Researcher: The target is a DUF2141 domain-containing protein from Pseudoalteromonas.

Target sequence: MRHKLIKLSTLGMILMATKSAAANNVQIKITNIDTNRPGQIMVMLFEQEGFPVKHDKALQTQFYSPTEASLLVEFTTTKKELAIKVLHDEDNSQKTSKNWTGIIPSEGLGFSNGARISWRGPPKFHDAKLSLADIQSPISISISYP

Starting minibinder: DDDADADPEQLAALLRLLRRLFPLFEEFLEEAGPEADEDDAEYFFWFFRSELNRFGRRYPGVSRRVIARRFRRFRRRAMRALREFRRAQ

Predicted starting complex, target first:
Amino acid sequence: MRHKLIKLSTLGMILMATKSAAANNVQIKITNIDTNRPGQIMVMLFEQEGFPVKHDKALQTQFYSPTEASLLVEFTTTKKELAIKVLHDEDNSQKTSKNWTGIIPSEGLGFSNGARISWRGPPKFHDAKLSLADIQSPISISISYP
Amino acid sequence: DDDADADPEQLAALLRLLRRLFPLFEEFLEEAGPEADEDDAEYFFWFFRSELNRFGRRYPGVSRRVIARRFRRFRRRAMRALREFRRAQ
């Protein structure tokens, strides 16, 4: 009856389950914050879905006061690939689906991986994507104002 | 007629700038495809707003009010083009 014990000794399935708990701490340095503008700095983590326009699709969102020109923030995540959007939300609306469409925007924007707004519109997920296994912390994101 | 109070050459420069933008907005729509919506178009306007802010500082013969009115007219036209583009898809 050793065949049944050999199947039970394949505890490699259990080892794979314990590996899924690994999380990475990601540090982000946000620069070029205009401290003379009101409101808050929104830092949003995305996968491809909804990036970068649909804020309610962000995996995580953090809020900070714009009191210093640079800010160091941290996220913990189990995801392998992410994009980061930074928004200086001057009216504190926080609404992701309606936040921008009715107002001529003057808000500051920043994206991971050096991605930028252009005449082609917001960056695509691939343009802003970070592979967390390969990056050096802290990740630098500079806010651009129009 | 606020446009009549503007410096004619500087107003003409503003109108030339806006005229170049509309074909660029049409290229944006073609590249973005049928999934483009009003939120995506606002990012196009975000990009161009910095150019209009610079124009206003350089050309004081055109008031910020005239620039804002002309930009709102451009934005309305662009939003109509977006809706027509999506309907045709």

Modeller: None of these binders has been made or assayed, so every structure and outcome is a prediction.

Researcher: What does Tyr43Trp/Phe47Ser do to the starting binder, our template?

Modeller: It is predicted to destabilize the complex severely. On the binder's second helix, Tyr43 lies against target Val53, Leu109, Ile117, Gly121 and Pro122 and hydrogen-bonds to Lys85, while Phe47 meets target Ser118 and Trp119. The mutant cannot be placed reliably, and neither swap can be blamed alone.

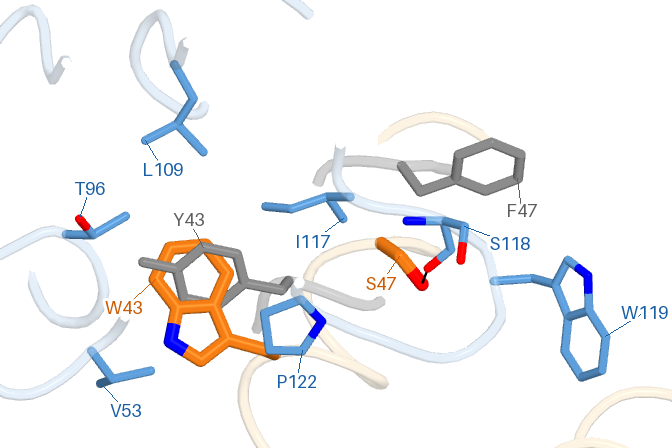
Tyr43Trp/Phe47Ser near target Val53, Ile117 and Trp119, with old side chains gray, new ones orange and target residues blue. Each close-up shows one of several predicted models, with close polar atoms joined by dashes; the description keeps to bonds found in a majority of the models.

Researcher: And Tyr43Asp by itself?

Modeller: That comes out far behind in the prediction, with no dependable binding position. A short, charged side chain probably cannot cover the largely nonpolar patch beneath the tyrosine ring, and would be costly to bury there.

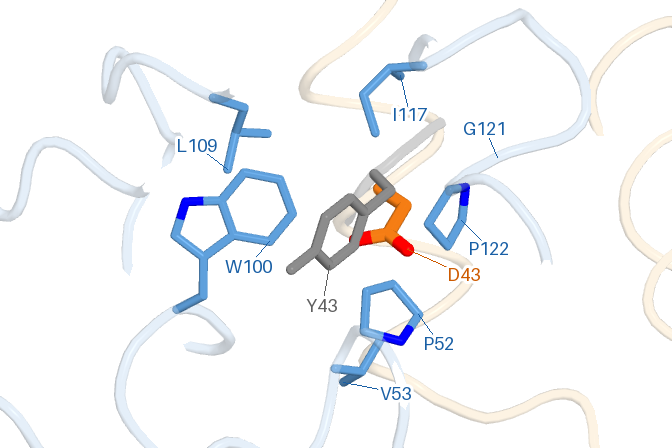
Tyr43Asp overlaid on the template's pose, with target Val53, Leu109, Ile117 and Pro122.

Researcher: How about Tyr43Val/Trp46Ile?

Modeller: The predicted effect is strongly negative. Binder Trp46 normally spans target Pro105, Leu109, Ile117 and Ser144 through Pro146, and hydrogen-bonds to the Glu107 backbone. The mutant's placement is uncertain, but I infer that hydrophobicity is not enough: both replacements are smaller, and neither side chain can form hydrogen bonds.

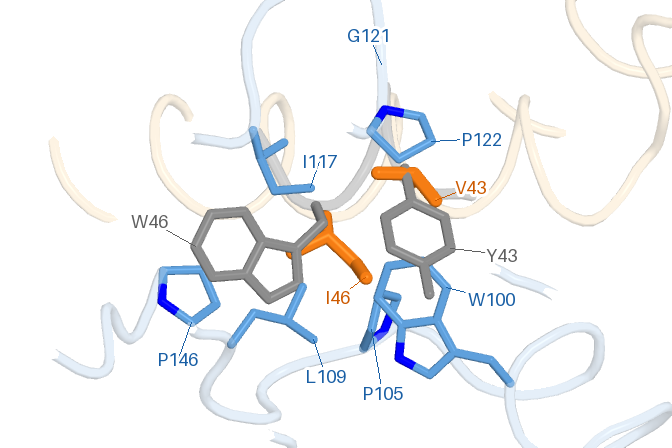
Tyr43Val/Trp46Ile overlaid on the template's pose, with target Leu109, Ile117 and Pro146.

Researcher: On the binder's first helix, what happens with Phe28Val/Glu31Ala?

Modeller: It is a much poorer predicted binder. In the template, Phe28 rests against the target loop from Trp119 to Gly121, and Glu31 forms a salt bridge with target Arg120. Removing both ring and charge leaves no trustworthy arrangement, though their separate costs are unknown.

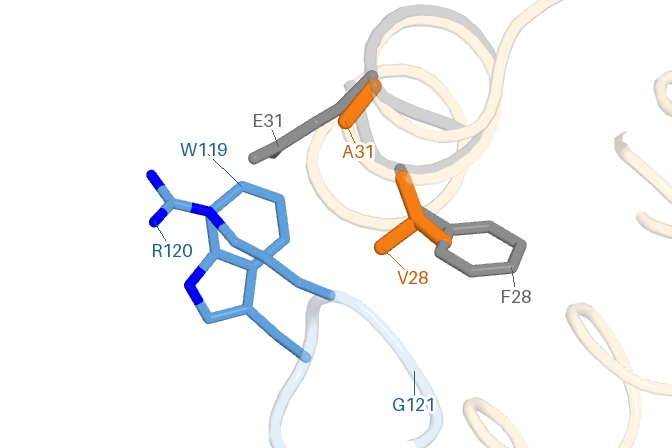
Phe28Val/Glu31Ala overlaid on the template's pose, with target Trp119, Arg120 and Gly121.

Researcher: What about Glu27Arg, on the same helix?

Modeller: This swap is predicted to stabilize the complex, so it joins the template. Both side chains touch target Trp119, and arginine may suit the aromatic ring better through a cation-pi interaction. The gain comes despite binder Glu31 losing its packing against target Arg120, and binder Arg49 against target Pro105.

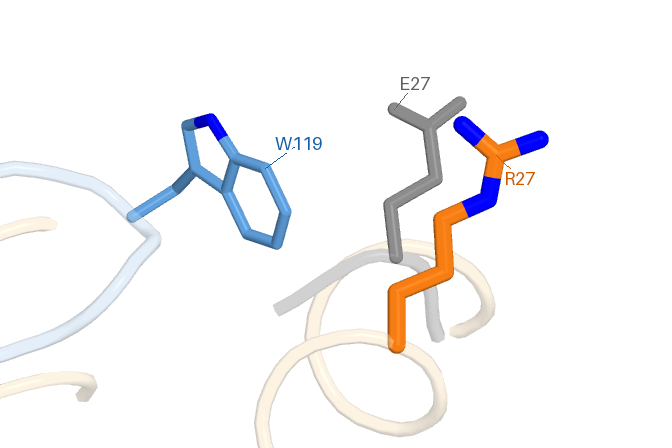
Glu27Arg beside target Trp119.

Researcher: How does Phe28Ile/Arg49Glu compare?

Modeller: It falls far behind the new template in the prediction. Beforehand, binder Phe28 touches target Arg120 and Gly121, while binder Arg49 reaches target Trp100, Ile104, Ser106 and Pro146. Afterwards, no contacts can be assigned with confidence. The missing ring, the reversed charge or both could be responsible.

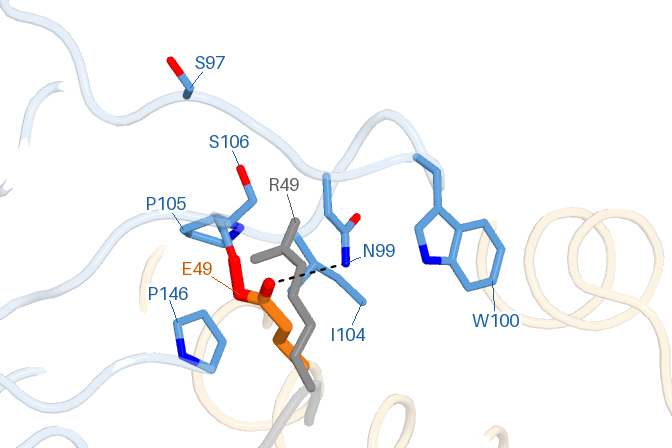
Arg49Glu with target Trp100, Ile104, Ser106 and Pro146.

Researcher: And Asp40Tyr, early in the binder's second helix?

Modeller: The predicted effect is large and positive, and the swap is carried forward. Aspartate only grazes target Val53, whereas tyrosine lies against target Pro122 and hydrogen-bonds to Lys124. Binder Glu35 also gains a salt bridge with that lysine. The longer side chain seems to engage surface that aspartate leaves unused.

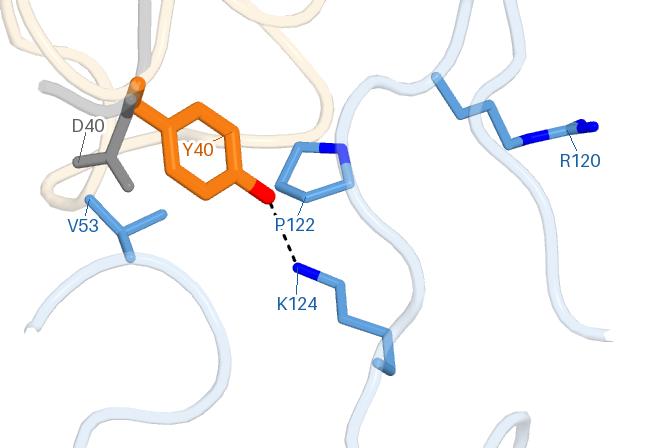
Asp40Tyr with target Val53, Pro122 and Lys124.

Researcher: What comes of Phe48Ala/Arg49Ile?

Modeller: It comes out ahead in the prediction, and both swaps enter the template. Binder position 48 has no consistent target contact with either residue, and position 49 touches target Pro146 before and after. The contacts therefore do not explain the gain, or show which swap supplies it.

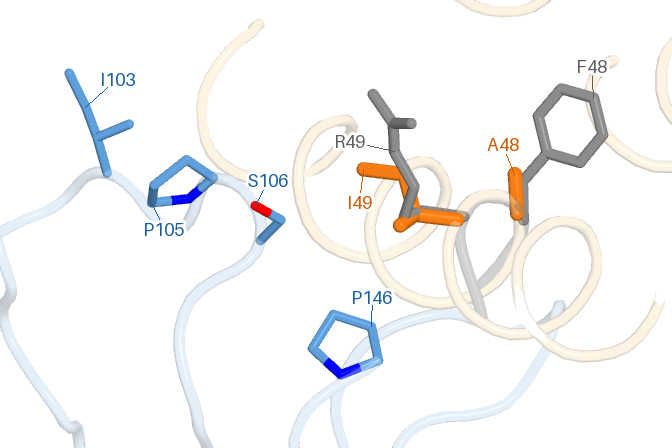
Phe48Ala/Arg49Ile with target Pro105, Ser106 and Pro146.

Researcher: What does Glu42Ile do?

Modeller: Its predicted effect is neutral, so the template keeps Glu42. Isoleucine reaches from the binder's second helix to target Thr96 and Lys98, while glutamate has no lasting partner in this template. Extra contact need not improve predicted binding.

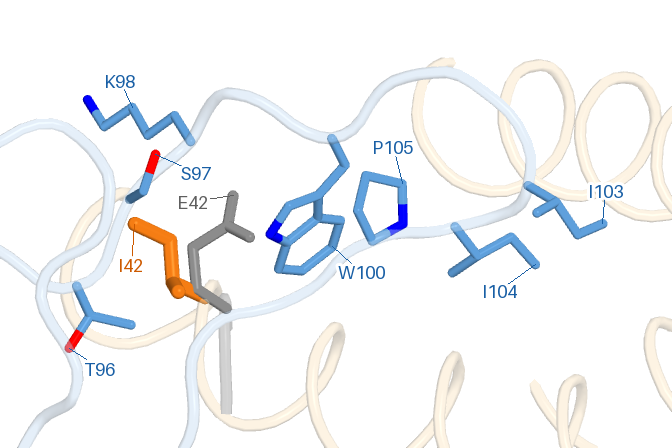
Glu42Ile with target Thr96, Lys98 and Trp100.

Researcher: How does Phe28Met/Tyr43Ile fare?

Modeller: The pair is predicted to destabilize the complex greatly. Binder Met28 retains target Arg120 and Gly121 but loses Trp119. Binder Ile43 retains target Ile117, Gly121 and Pro122 but loses Val53, Leu109 and the hydrogen bond to Lys85. Binder Asp39 picks up target Val53 and a salt bridge to Lys54, apparently too little to make up for the aromatic rings.

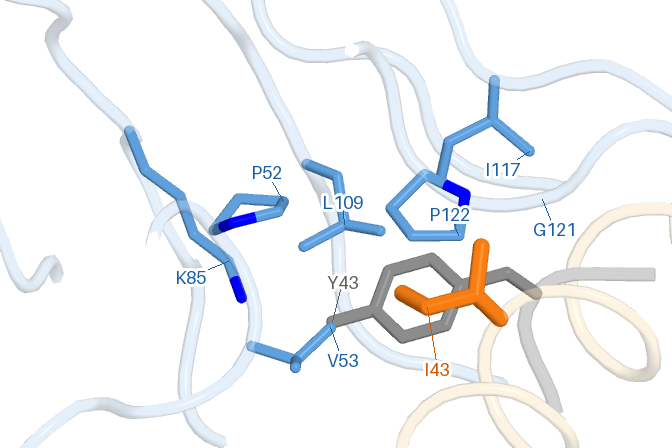
Tyr43Ile with target Val53, Lys85, Leu109 and Ile117.

Researcher: And Tyr40Arg/Arg73Ala?

Modeller: It comes out about level in the prediction, and the template stands. Binder Tyr40 now touches target Val53 and Pro122, and arginine keeps only the proline. Binder Phe28 also loses target Trp119, while position 73, on the binder's third helix, has no regular contact either way. Reaching Pro122 may matter more than having a ring, though the second swap clouds the comparison.

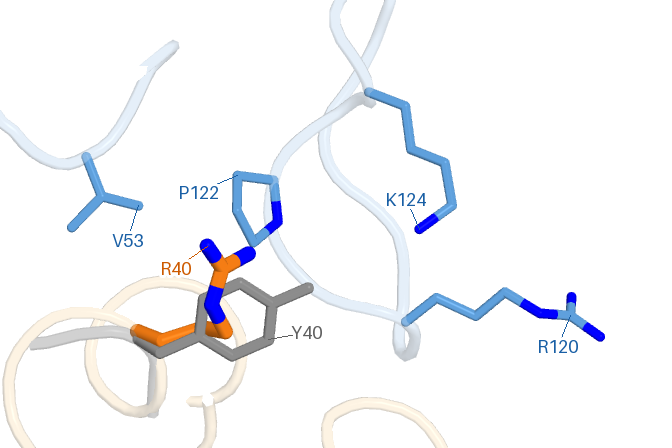
Tyr40Arg with target Val53, Pro122 and Lys124.

Researcher: What about Phe47Asn alone?

Modeller: This mutant is a poorer predicted binder. Phenylalanine touches target Ser118 and Trp119, and asparagine touches Ile117 and Trp119. Around that tryptophan, binder Leu21, Ala48 and Glu51 gain contact as Arg27 and Phe28 lose it. Arg27 also moves away from the like-charged target Arg120, yet the rearranged site presumably fits Trp119 less well.

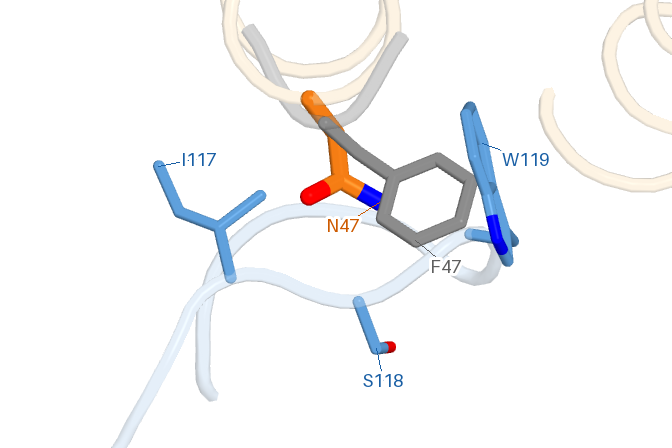
Phe47Asn with target Ile117, Ser118 and Trp119.

Researcher: What happens one helical turn earlier, with Phe44Tyr?

Modeller: Predicted stability is essentially unchanged, so the template retains Phe44. Either ring sits against target Trp119, and the added hydroxyl appears to be tolerated without contributing.

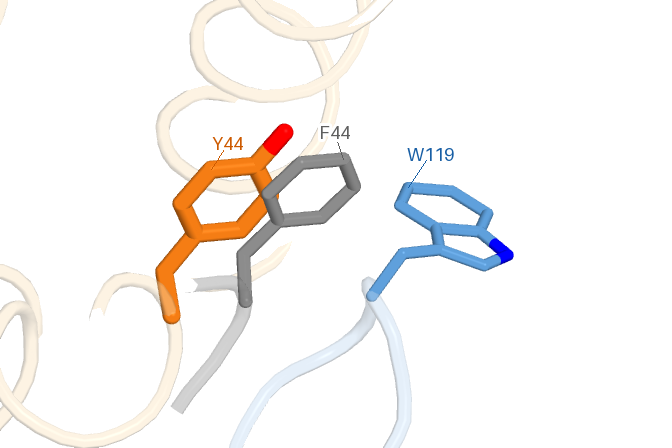
Phe44Tyr beside target Trp119.

Researcher: And Ile49Leu?

Modeller: The prediction is roughly a tie, and Ile49 stays. Leucine preserves the contact with target Pro146 and adds Ile104. These similarly sized nonpolar side chains look interchangeable here.

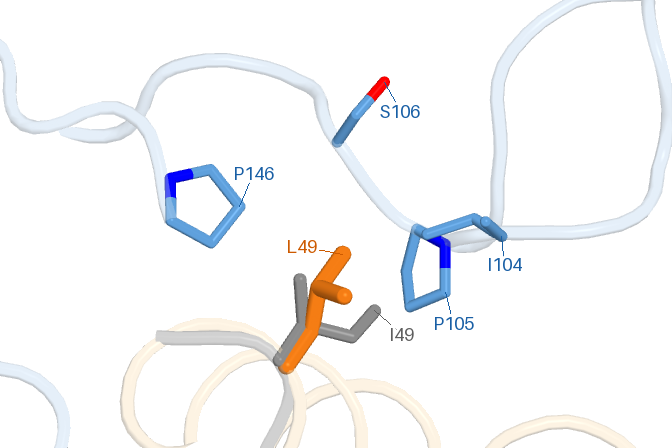
Ile49Leu with target Ile104 and Pro146.

Researcher: How does Trp46Met compare?

Modeller: Its predicted effect is negative. Methionine keeps target Leu109 and finds Thr96, but gives up Ile117, Ser144 through Pro146 and the hydrogen bond to the Glu107 backbone. A slim, flexible chain probably cannot replace tryptophan's broad ring and its NH donor.

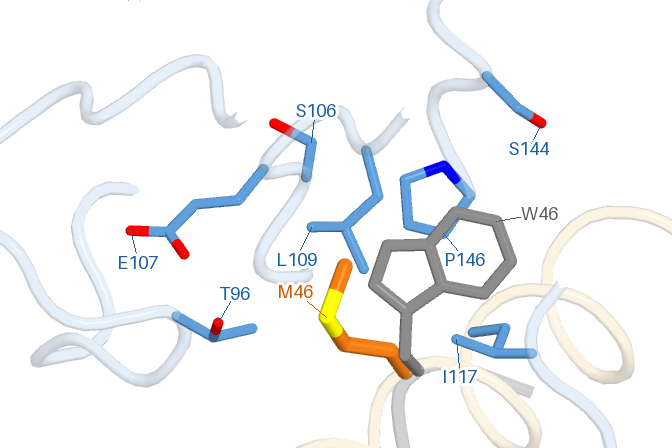
Trp46Met with target Thr96, Glu107, Leu109 and Pro146.

Researcher: What does Leu24Phe do on the binder's first helix?

Modeller: It comes out behind in the prediction. Both residues touch target Trp119, but in the mutant, binder Phe28 no longer does. The bulkier ring may disturb how its neighbours fit around the tryptophan.

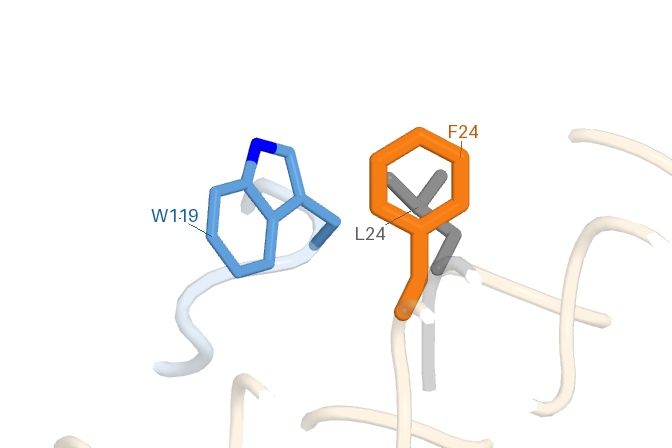
Leu24Phe beside target Trp119.

Researcher: Which design is best overall?

Modeller: The template carrying Glu27Arg/Asp40Tyr/Phe48Ala/Arg49Ile, a far better predicted binder than the start, with a confidently modelled interface.

Its sequence: DDDADADPEQLAALLRLLRRLFPLFERFLEEAGPEADEDYAEYFFWFAISELNRFGRRYPGVSRRVIARRFRRFRRRAMRALREFRRAQ

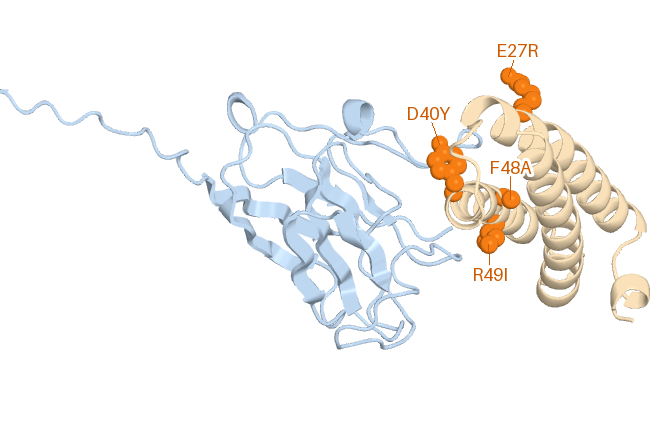
The whole final complex, with the target pale blue, the binder pale orange and side chains that differ from the start as orange spheres.

Researcher: So what does this target want from a binder?

Modeller: The predictions favor large aromatics on the second helix that also form hydrogen bonds. Binder Tyr43 covers the target patch around Val53, Leu109 and Ile117 while bonding to Lys85, and binder Trp46 extends toward target Pro146 while bonding to the Glu107 backbone. Beside them, binder position 40 does well with a side chain long enough to reach target Pro122, such as tyrosine or perhaps arginine. Position 49 accepts isoleucine or leucine, alongside alanine at 48.

They also favor surrounding target Trp119 with binder Leu24, Arg27, Phe28, Phe47 and either phenylalanine or tyrosine at 44. The best design retains salt bridges from binder Glu31 and Asp37 to target Arg120 and Lys54, respectively, though no mutant isolates their value.

In the binder, the predictions argue against acidic residues at 27, 40 and 43, a smaller side chain at 46, a small polar one at 47 and extra bulk at 24. Keeping Phe28 looks prudent too, since every mutant lacking it is a much poorer predicted binder, although each carries a second swap.